# Nanobody changes at a dynein light chain interface

A helical glutamate, surrounded by side chains from two nanobody loops, marks the binding site on the target, a dynein light chain from Emiliania huxleyi. All structures here are computed, and every shift in binding is a prediction, not a measurement.

Target sequence: MDDDEGVAFEGETIKPLVERIVQKEIAPDYLWNAKSSDLQSVVIENILKELAAENENAAREGKRPFKFVVLCELQQNVGAGLANACTCHWDSSTDGHCVFKYETEHVQALVTVYGVQN

Starting nanobody (VHH) sequence: QVQLQESGGGLVQAGGSLRLSCAASEHSLGLLTLGWFRQAPGKEREFVAAIVRVTSNTYYADSVKGRFTISRDNAKRTQYLQMSSLKPEDTAVYYCAAQEEIRYVGSEEDYDYWGQGTQVTVSS

Numbering runs sequentially along each chain, without an antibody scheme. The glutamate, target Glu54, meets the binder's CDR2 and CDR3 loops, while CDR1 lies against target Thr13 and Pro16. Each mutant is built on and compared with the baseline, the best design so far, initially the starting nanobody.

## 1. Asn57→Ile

Asn57→Ile, in the binder's CDR2, is expected to hurt binding badly. The asparagine rests against target Val7 and Lys63, but the mutant cannot be placed reliably on the target. A branched, nonpolar side chain may fit poorly here.

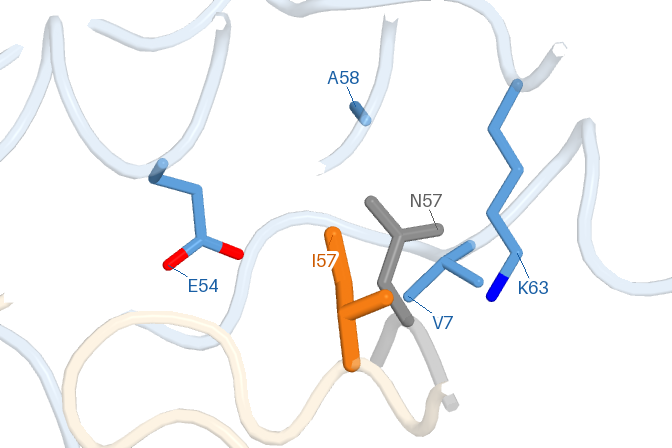
Binder Asn57→Ile, with the old side chain gray, the new one orange, and target Val7, Glu54, Ala58 and Lys63 blue. Here and below, any dashes link polar atoms that lie close in one sampled model; only those that persist from model to model count as bonds in the text.

## 2. Tyr104→Gly

Tyr104→Gly in CDR3 gives a far poorer predicted binder. The ring lies against target Arg60, and without it no dependable binding mode emerges. Glycine may both forfeit that contact and loosen the loop.

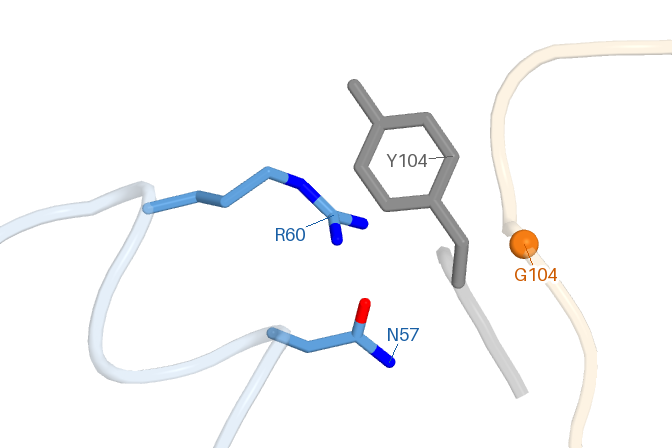
Binder Tyr104→Gly beside target Asn57 and Arg60.

## 3. Glu100→Tyr, Arg103→Val, Tyr104→Lys

The CDR3 mutant combining Glu100→Tyr, Arg103→Val and Tyr104→Lys greatly underperforms in silico. In the baseline, the first two positions make backbone hydrogen bonds to target Arg20 and Asn57, respectively, and the third touches target Arg60. The mutant's placement is uncertain. Lysine could repel Arg60, but no single change can be blamed.

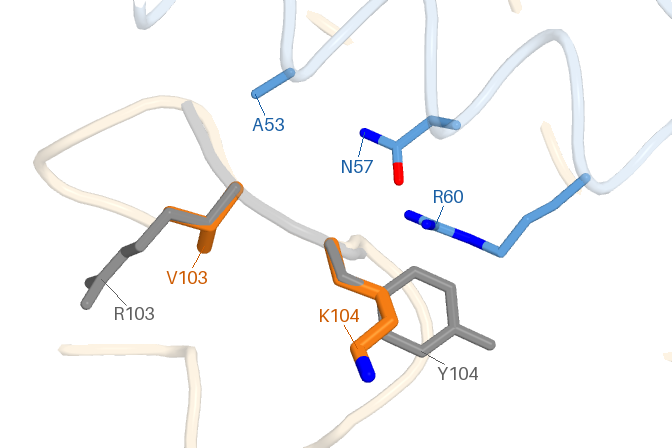
Binder Arg103→Val and Tyr104→Lys with target Ala53, Asn57 and Arg60.

## 4. Leu31→Lys

With Leu31→Lys in CDR1, the nanobody is a much poorer predicted binder. Leucine covers target Thr13 and Pro16, whereas the lysine mutant finds no convincing fit. This largely nonpolar patch probably offers little to a charged group.

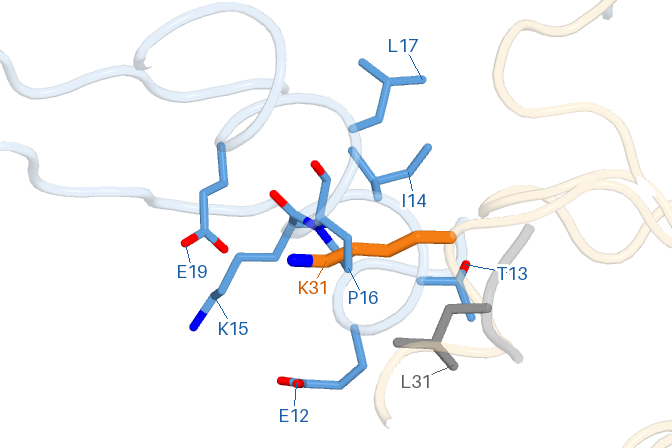
Binder Leu31→Lys, overlaid on the baseline pose, near target Thr13, Pro16 and Leu17.

## 5. Val52→Arg, Asn57→Phe, Tyr59→Trp

Together, Val52→Arg, Asn57→Phe and Tyr59→Trp in CDR2 are expected to hurt severely. The valine contacts target Glu54, the asparagine target Val7 and Lys63, and the tyrosine target Asn57, Ala58, Glu61 and Lys63. Enlarging all three may crowd the interface, though the mutant complex is too uncertain to tell.

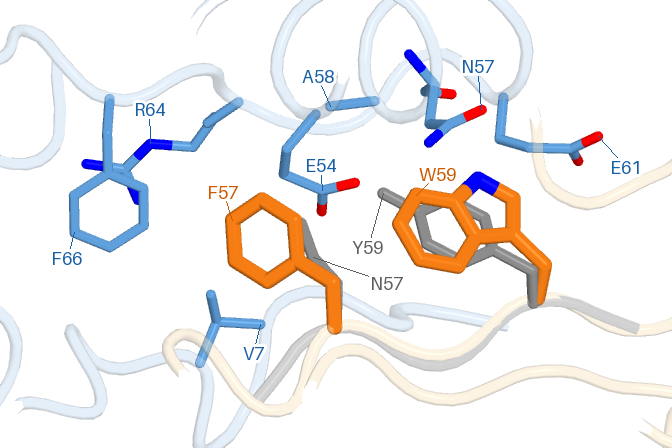
Binder Tyr59→Trp and Asn57→Phe, overlaid on the baseline pose, with target Val7, Glu54, Ala58 and Glu61.

## 6. Ser56→Ala

The CDR2 mutant Ser56→Ala underperforms in silico. Serine hydrogen-bonds to the backbone of target Ala8 through both its side chain and its backbone, and leans on target Glu10. Alanine merely grazes Glu10. Binder Arg72 gains a salt bridge to that glutamate, apparently too little to replace the lost bonds.

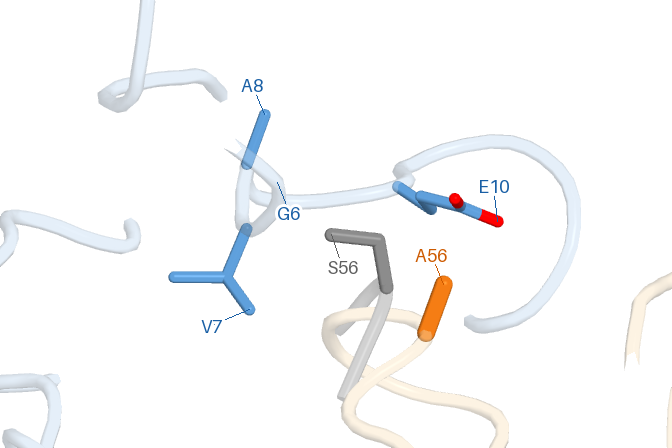
Binder Ser56→Ala with target Gly6, Val7, Ala8 and Glu10.

## 7. Leu32→Gln

Leu32→Gln in CDR1 yields a far better predicted binder and becomes the baseline. Leucine has no consistent target contact, while the longer glutamine reaches target Leu17. Elsewhere, binder Thr55 settles against target Glu54, and binder Arg53 no longer sits near the like-charged target Arg20. Added packing and reduced repulsion plausibly outweigh what binder Val54 loses: its backbone hydrogen bond with target Glu10 and its contact with target Leu51.

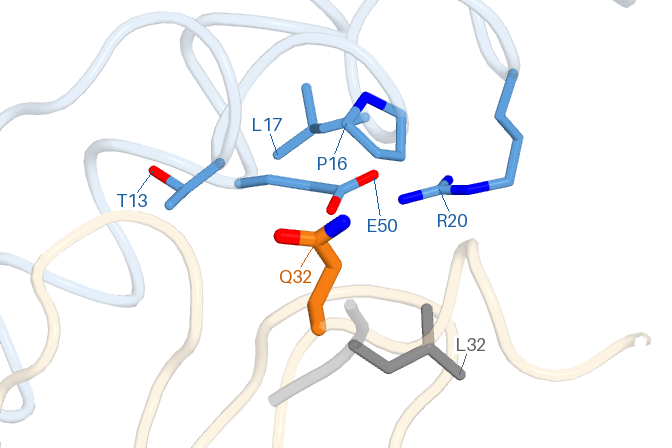
Binder Leu32→Gln with target Thr13, Pro16, Leu17 and Arg20.

## 8. Gln32→Asn, Asn57→Val, Tyr104→Ala

Spanning all three CDRs, the Gln32→Asn, Asn57→Val and Tyr104→Ala mutant underperforms in silico by a wide margin. Position 32 still touches target Leu17. Valine keeps contact with target Lys63 but lacks the hydrogen bond that binder Asn57 now makes to target Glu54. Alanine only brushes target Asn57 and Arg60, losing the ring's packing. Either loss could contribute.

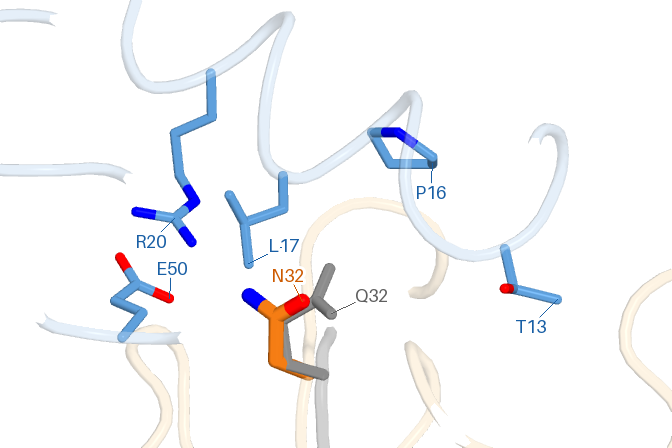
Binder Gln32→Asn with target Thr13, Pro16, Leu17 and Arg20.

## 9. Arg53→Lys

Arg53→Lys in CDR2 is expected to help and is carried forward. Both residues contact target Thr13 and hydrogen-bond to it through their backbone. The difference appears next door: binder Val54 gains packing with target Phe9 and recovers its backbone bond with target Glu10, while binder Thr55 pairs backbones with target Ala8. The slimmer lysine may let the two loops fit more closely.

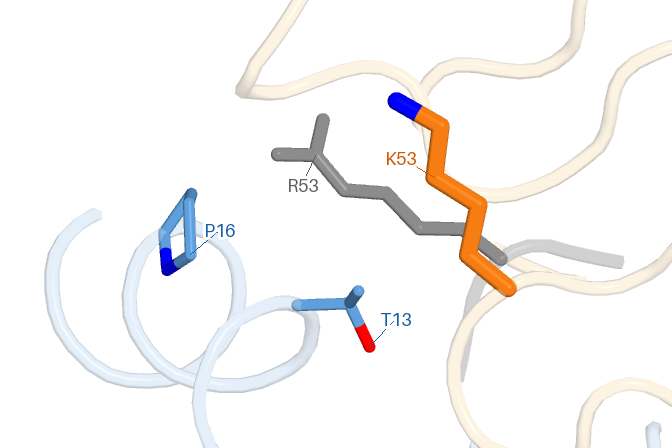
Binder Arg53→Lys beside target Thr13 and Pro16.

## 10. Tyr104→Asp

Tyr104→Asp in CDR3 leaves predicted binding about level and is not adopted. Packing against target Arg60 gives way to a salt bridge with it, suggesting that a ring and a carboxylate serve this arginine similarly well.

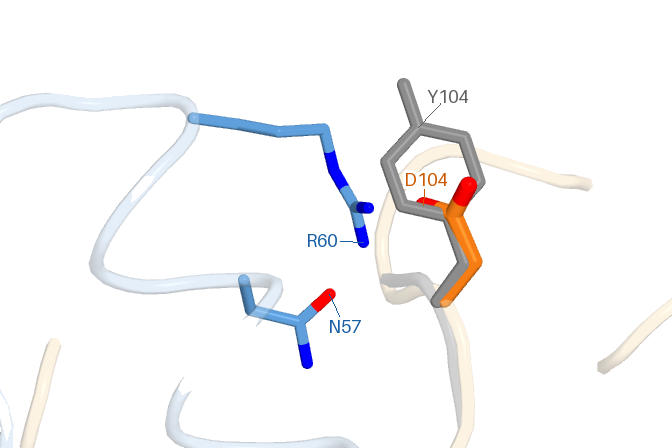
Binder Tyr104→Asp beside target Asn57 and Arg60.

## 11. Asn57→Ser, Tyr59→Trp, Tyr104→Glu

A far poorer predicted binder results from Asn57→Ser and Tyr59→Trp in CDR2 plus Tyr104→Glu in CDR3. In the baseline, binder Asn57 and Tyr59 both hydrogen-bond to target Glu54; the mutant has no trustworthy docked arrangement. Glutamate might pair with target Arg60 as aspartate does, so suspicion falls on the CDR2 changes, although neither is isolated.

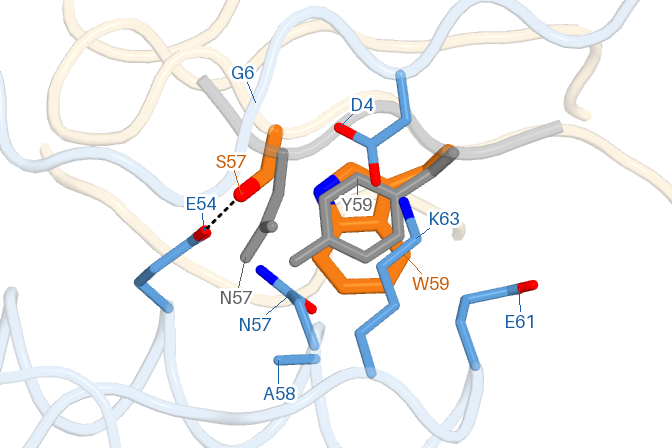
Binder Tyr59→Trp and Asn57→Ser with target Glu54, Ala58, Glu61 and Lys63.

## 12. Leu29→Tyr, Gly30→Ile, Tyr104→Asp

Combining Leu29→Tyr and Gly30→Ile in CDR1 with Tyr104→Asp in CDR3 outperforms the baseline in silico, and all three are kept. Tyrosine rests on target Pro16, which leucine only skims, and position 30 stays at that proline's fringe. Aspartate again pairs with target Arg60, and binder Glu100 gains a salt bridge to target Arg20. Aromatic rings often pack well on proline, and the aspartate alone is neutral, so CDR1 plausibly contributes, but credit belongs to the combination.

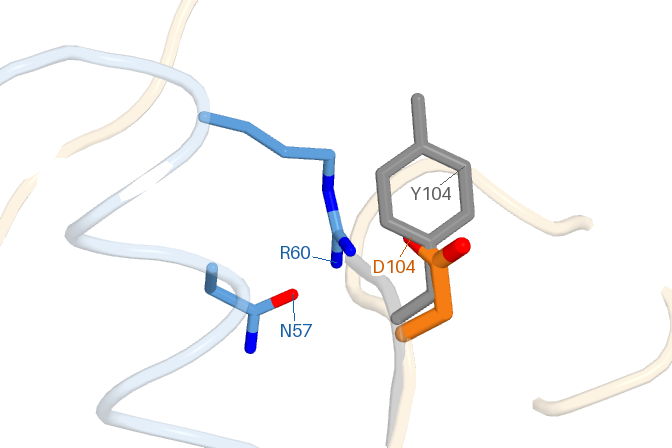
Binder Tyr104→Asp with target Asn57 and Arg60.

## 13. Tyr29→Ile, Val54→Thr, Asp104→His

Tyr29→Ile, Val54→Thr and Asp104→His, one in each CDR, are jointly expected to hurt greatly. They replace the ring on target Pro16, the valine against target Phe9 and Ile14, and the acid paired with target Arg60. A hydroxyl may be unwelcome in the valine's nonpolar niche, but the mutant's orientation is unresolved and the causes cannot be separated.

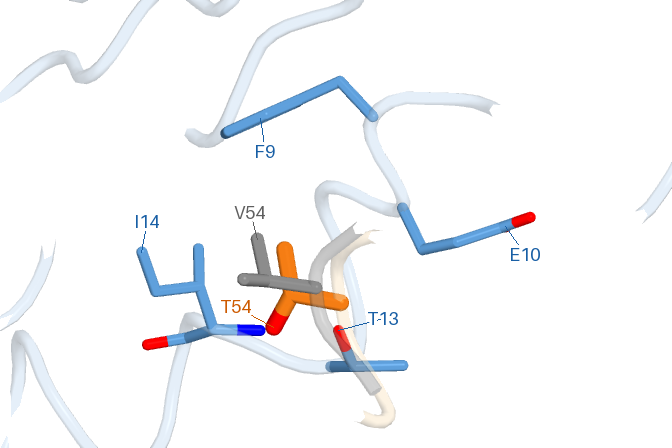
Binder Val54→Thr, overlaid on the baseline pose, with target Phe9, Glu10, Thr13 and Ile14.

## 14. Val52→Ala

Val52→Ala in CDR2 roughly matches the baseline in silico, so valine stays. Alanine retains little of valine's contact with target Glu54. Binder Val54 gains packing there as binder Tyr59 loses it. Val54 also loses its backbone bond to target Thr13, while binder Ile102 reaches target Ala53. These shifts may cancel.

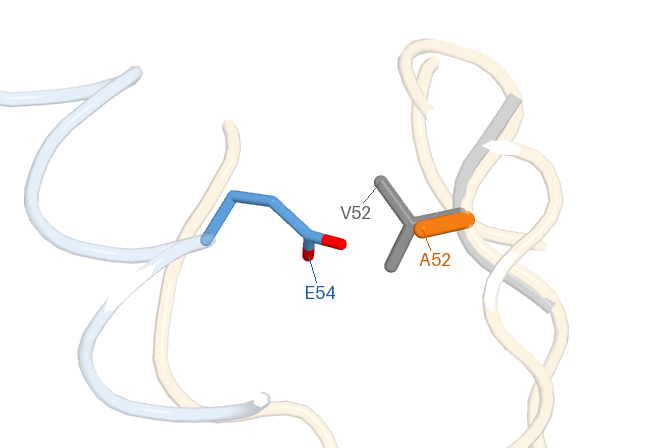
Binder Val52→Ala beside target Glu54.

## 15. Val54→Tyr, Tyr59→Thr, Ile102→Asp

Val54→Tyr and Tyr59→Thr in CDR2, with Ile102→Asp in CDR3, make a much poorer predicted binder. No credible complex emerges, so only the old contacts offer clues. Tyrosine may overfill the space by target Phe9 and Ile14, and threonine probably cannot cover the helix around target Ala58. Aspartate brings negative charge to where isoleucine touches target Leu17, Glu50 and Glu54.

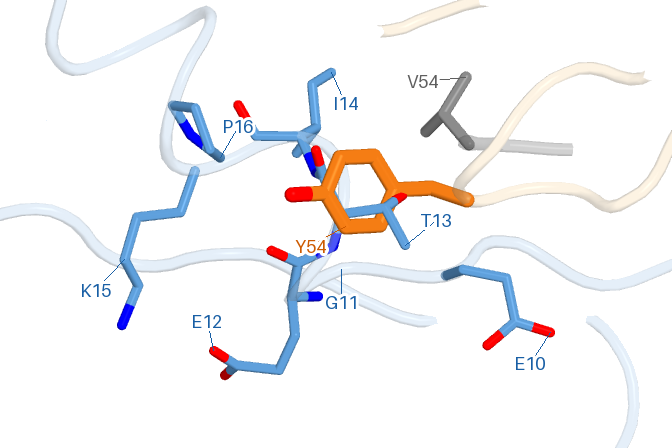
Binder Val54→Tyr, overlaid on the baseline pose, near target Glu10, Thr13 and Ile14.

## 16. Glu100→Ser

Glu100→Ser in CDR3 is expected neither to help nor to hurt appreciably, and is not retained. Serine keeps the backbone hydrogen bond to target Arg20 but loses the salt bridge. That bridge may be dispensable because binder Glu101 also pairs with Arg20 in the baseline.

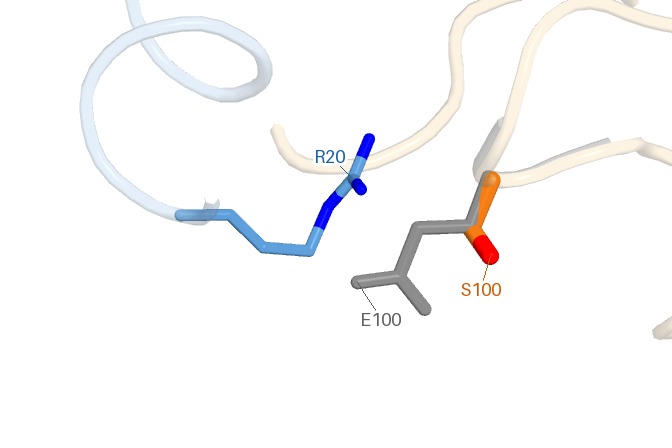
Binder Glu100→Ser beside target Arg20.

## What the target wants from a binder

The best design is mutant 12, a far better predicted binder than the start, with a confidently modelled interface. It carries Leu29→Tyr, Gly30→Ile, Leu32→Gln, Arg53→Lys and Tyr104→Asp.

Final sequence: QVQLQESGGGLVQAGGSLRLSCAASEHSYILQTLGWFRQAPGKEREFVAAIVKVTSNTYYADSVKGRFTISRDNAKRTQYLQMSSLKPEDTAVYYCAAQEEIRDVGSEEDYDYWGQGTQVTVSS

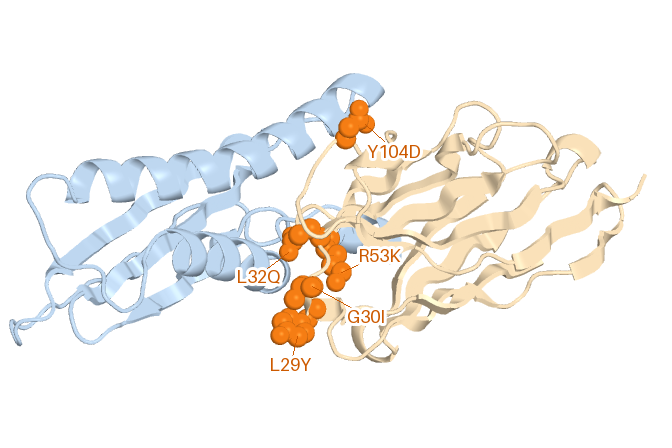
The final complex, with the target pale blue, the binder pale orange and side chains that differ from the start as orange spheres.

In the binder's CDR1, the predictions favor leucine at 31 and glutamine at 32, which in the final design touches target Leu17 and hydrogen-bonds to the backbone of target Thr13. A ring at 29 may also help.

In CDR2, they favor lysine over arginine at 53, serine over alanine at 56, and a compact nonpolar residue at 54 against target Phe9 and Ile14, although that position is varied only in combinations. Binder Thr55, Asn57 and Tyr59 supply hydrogen bonds to target Glu54.

In CDR3, the favored arrangement has nonpolar Ile102 against target Leu17, and tyrosine or aspartate at 104 facing target Arg60.

Binder positions 52 and 100 tolerate smaller side chains. The predictions argue against lysine at 31, isoleucine at 57 and glycine at 104, and against combinations that disturb the hydrogen-bond donors around target Glu54.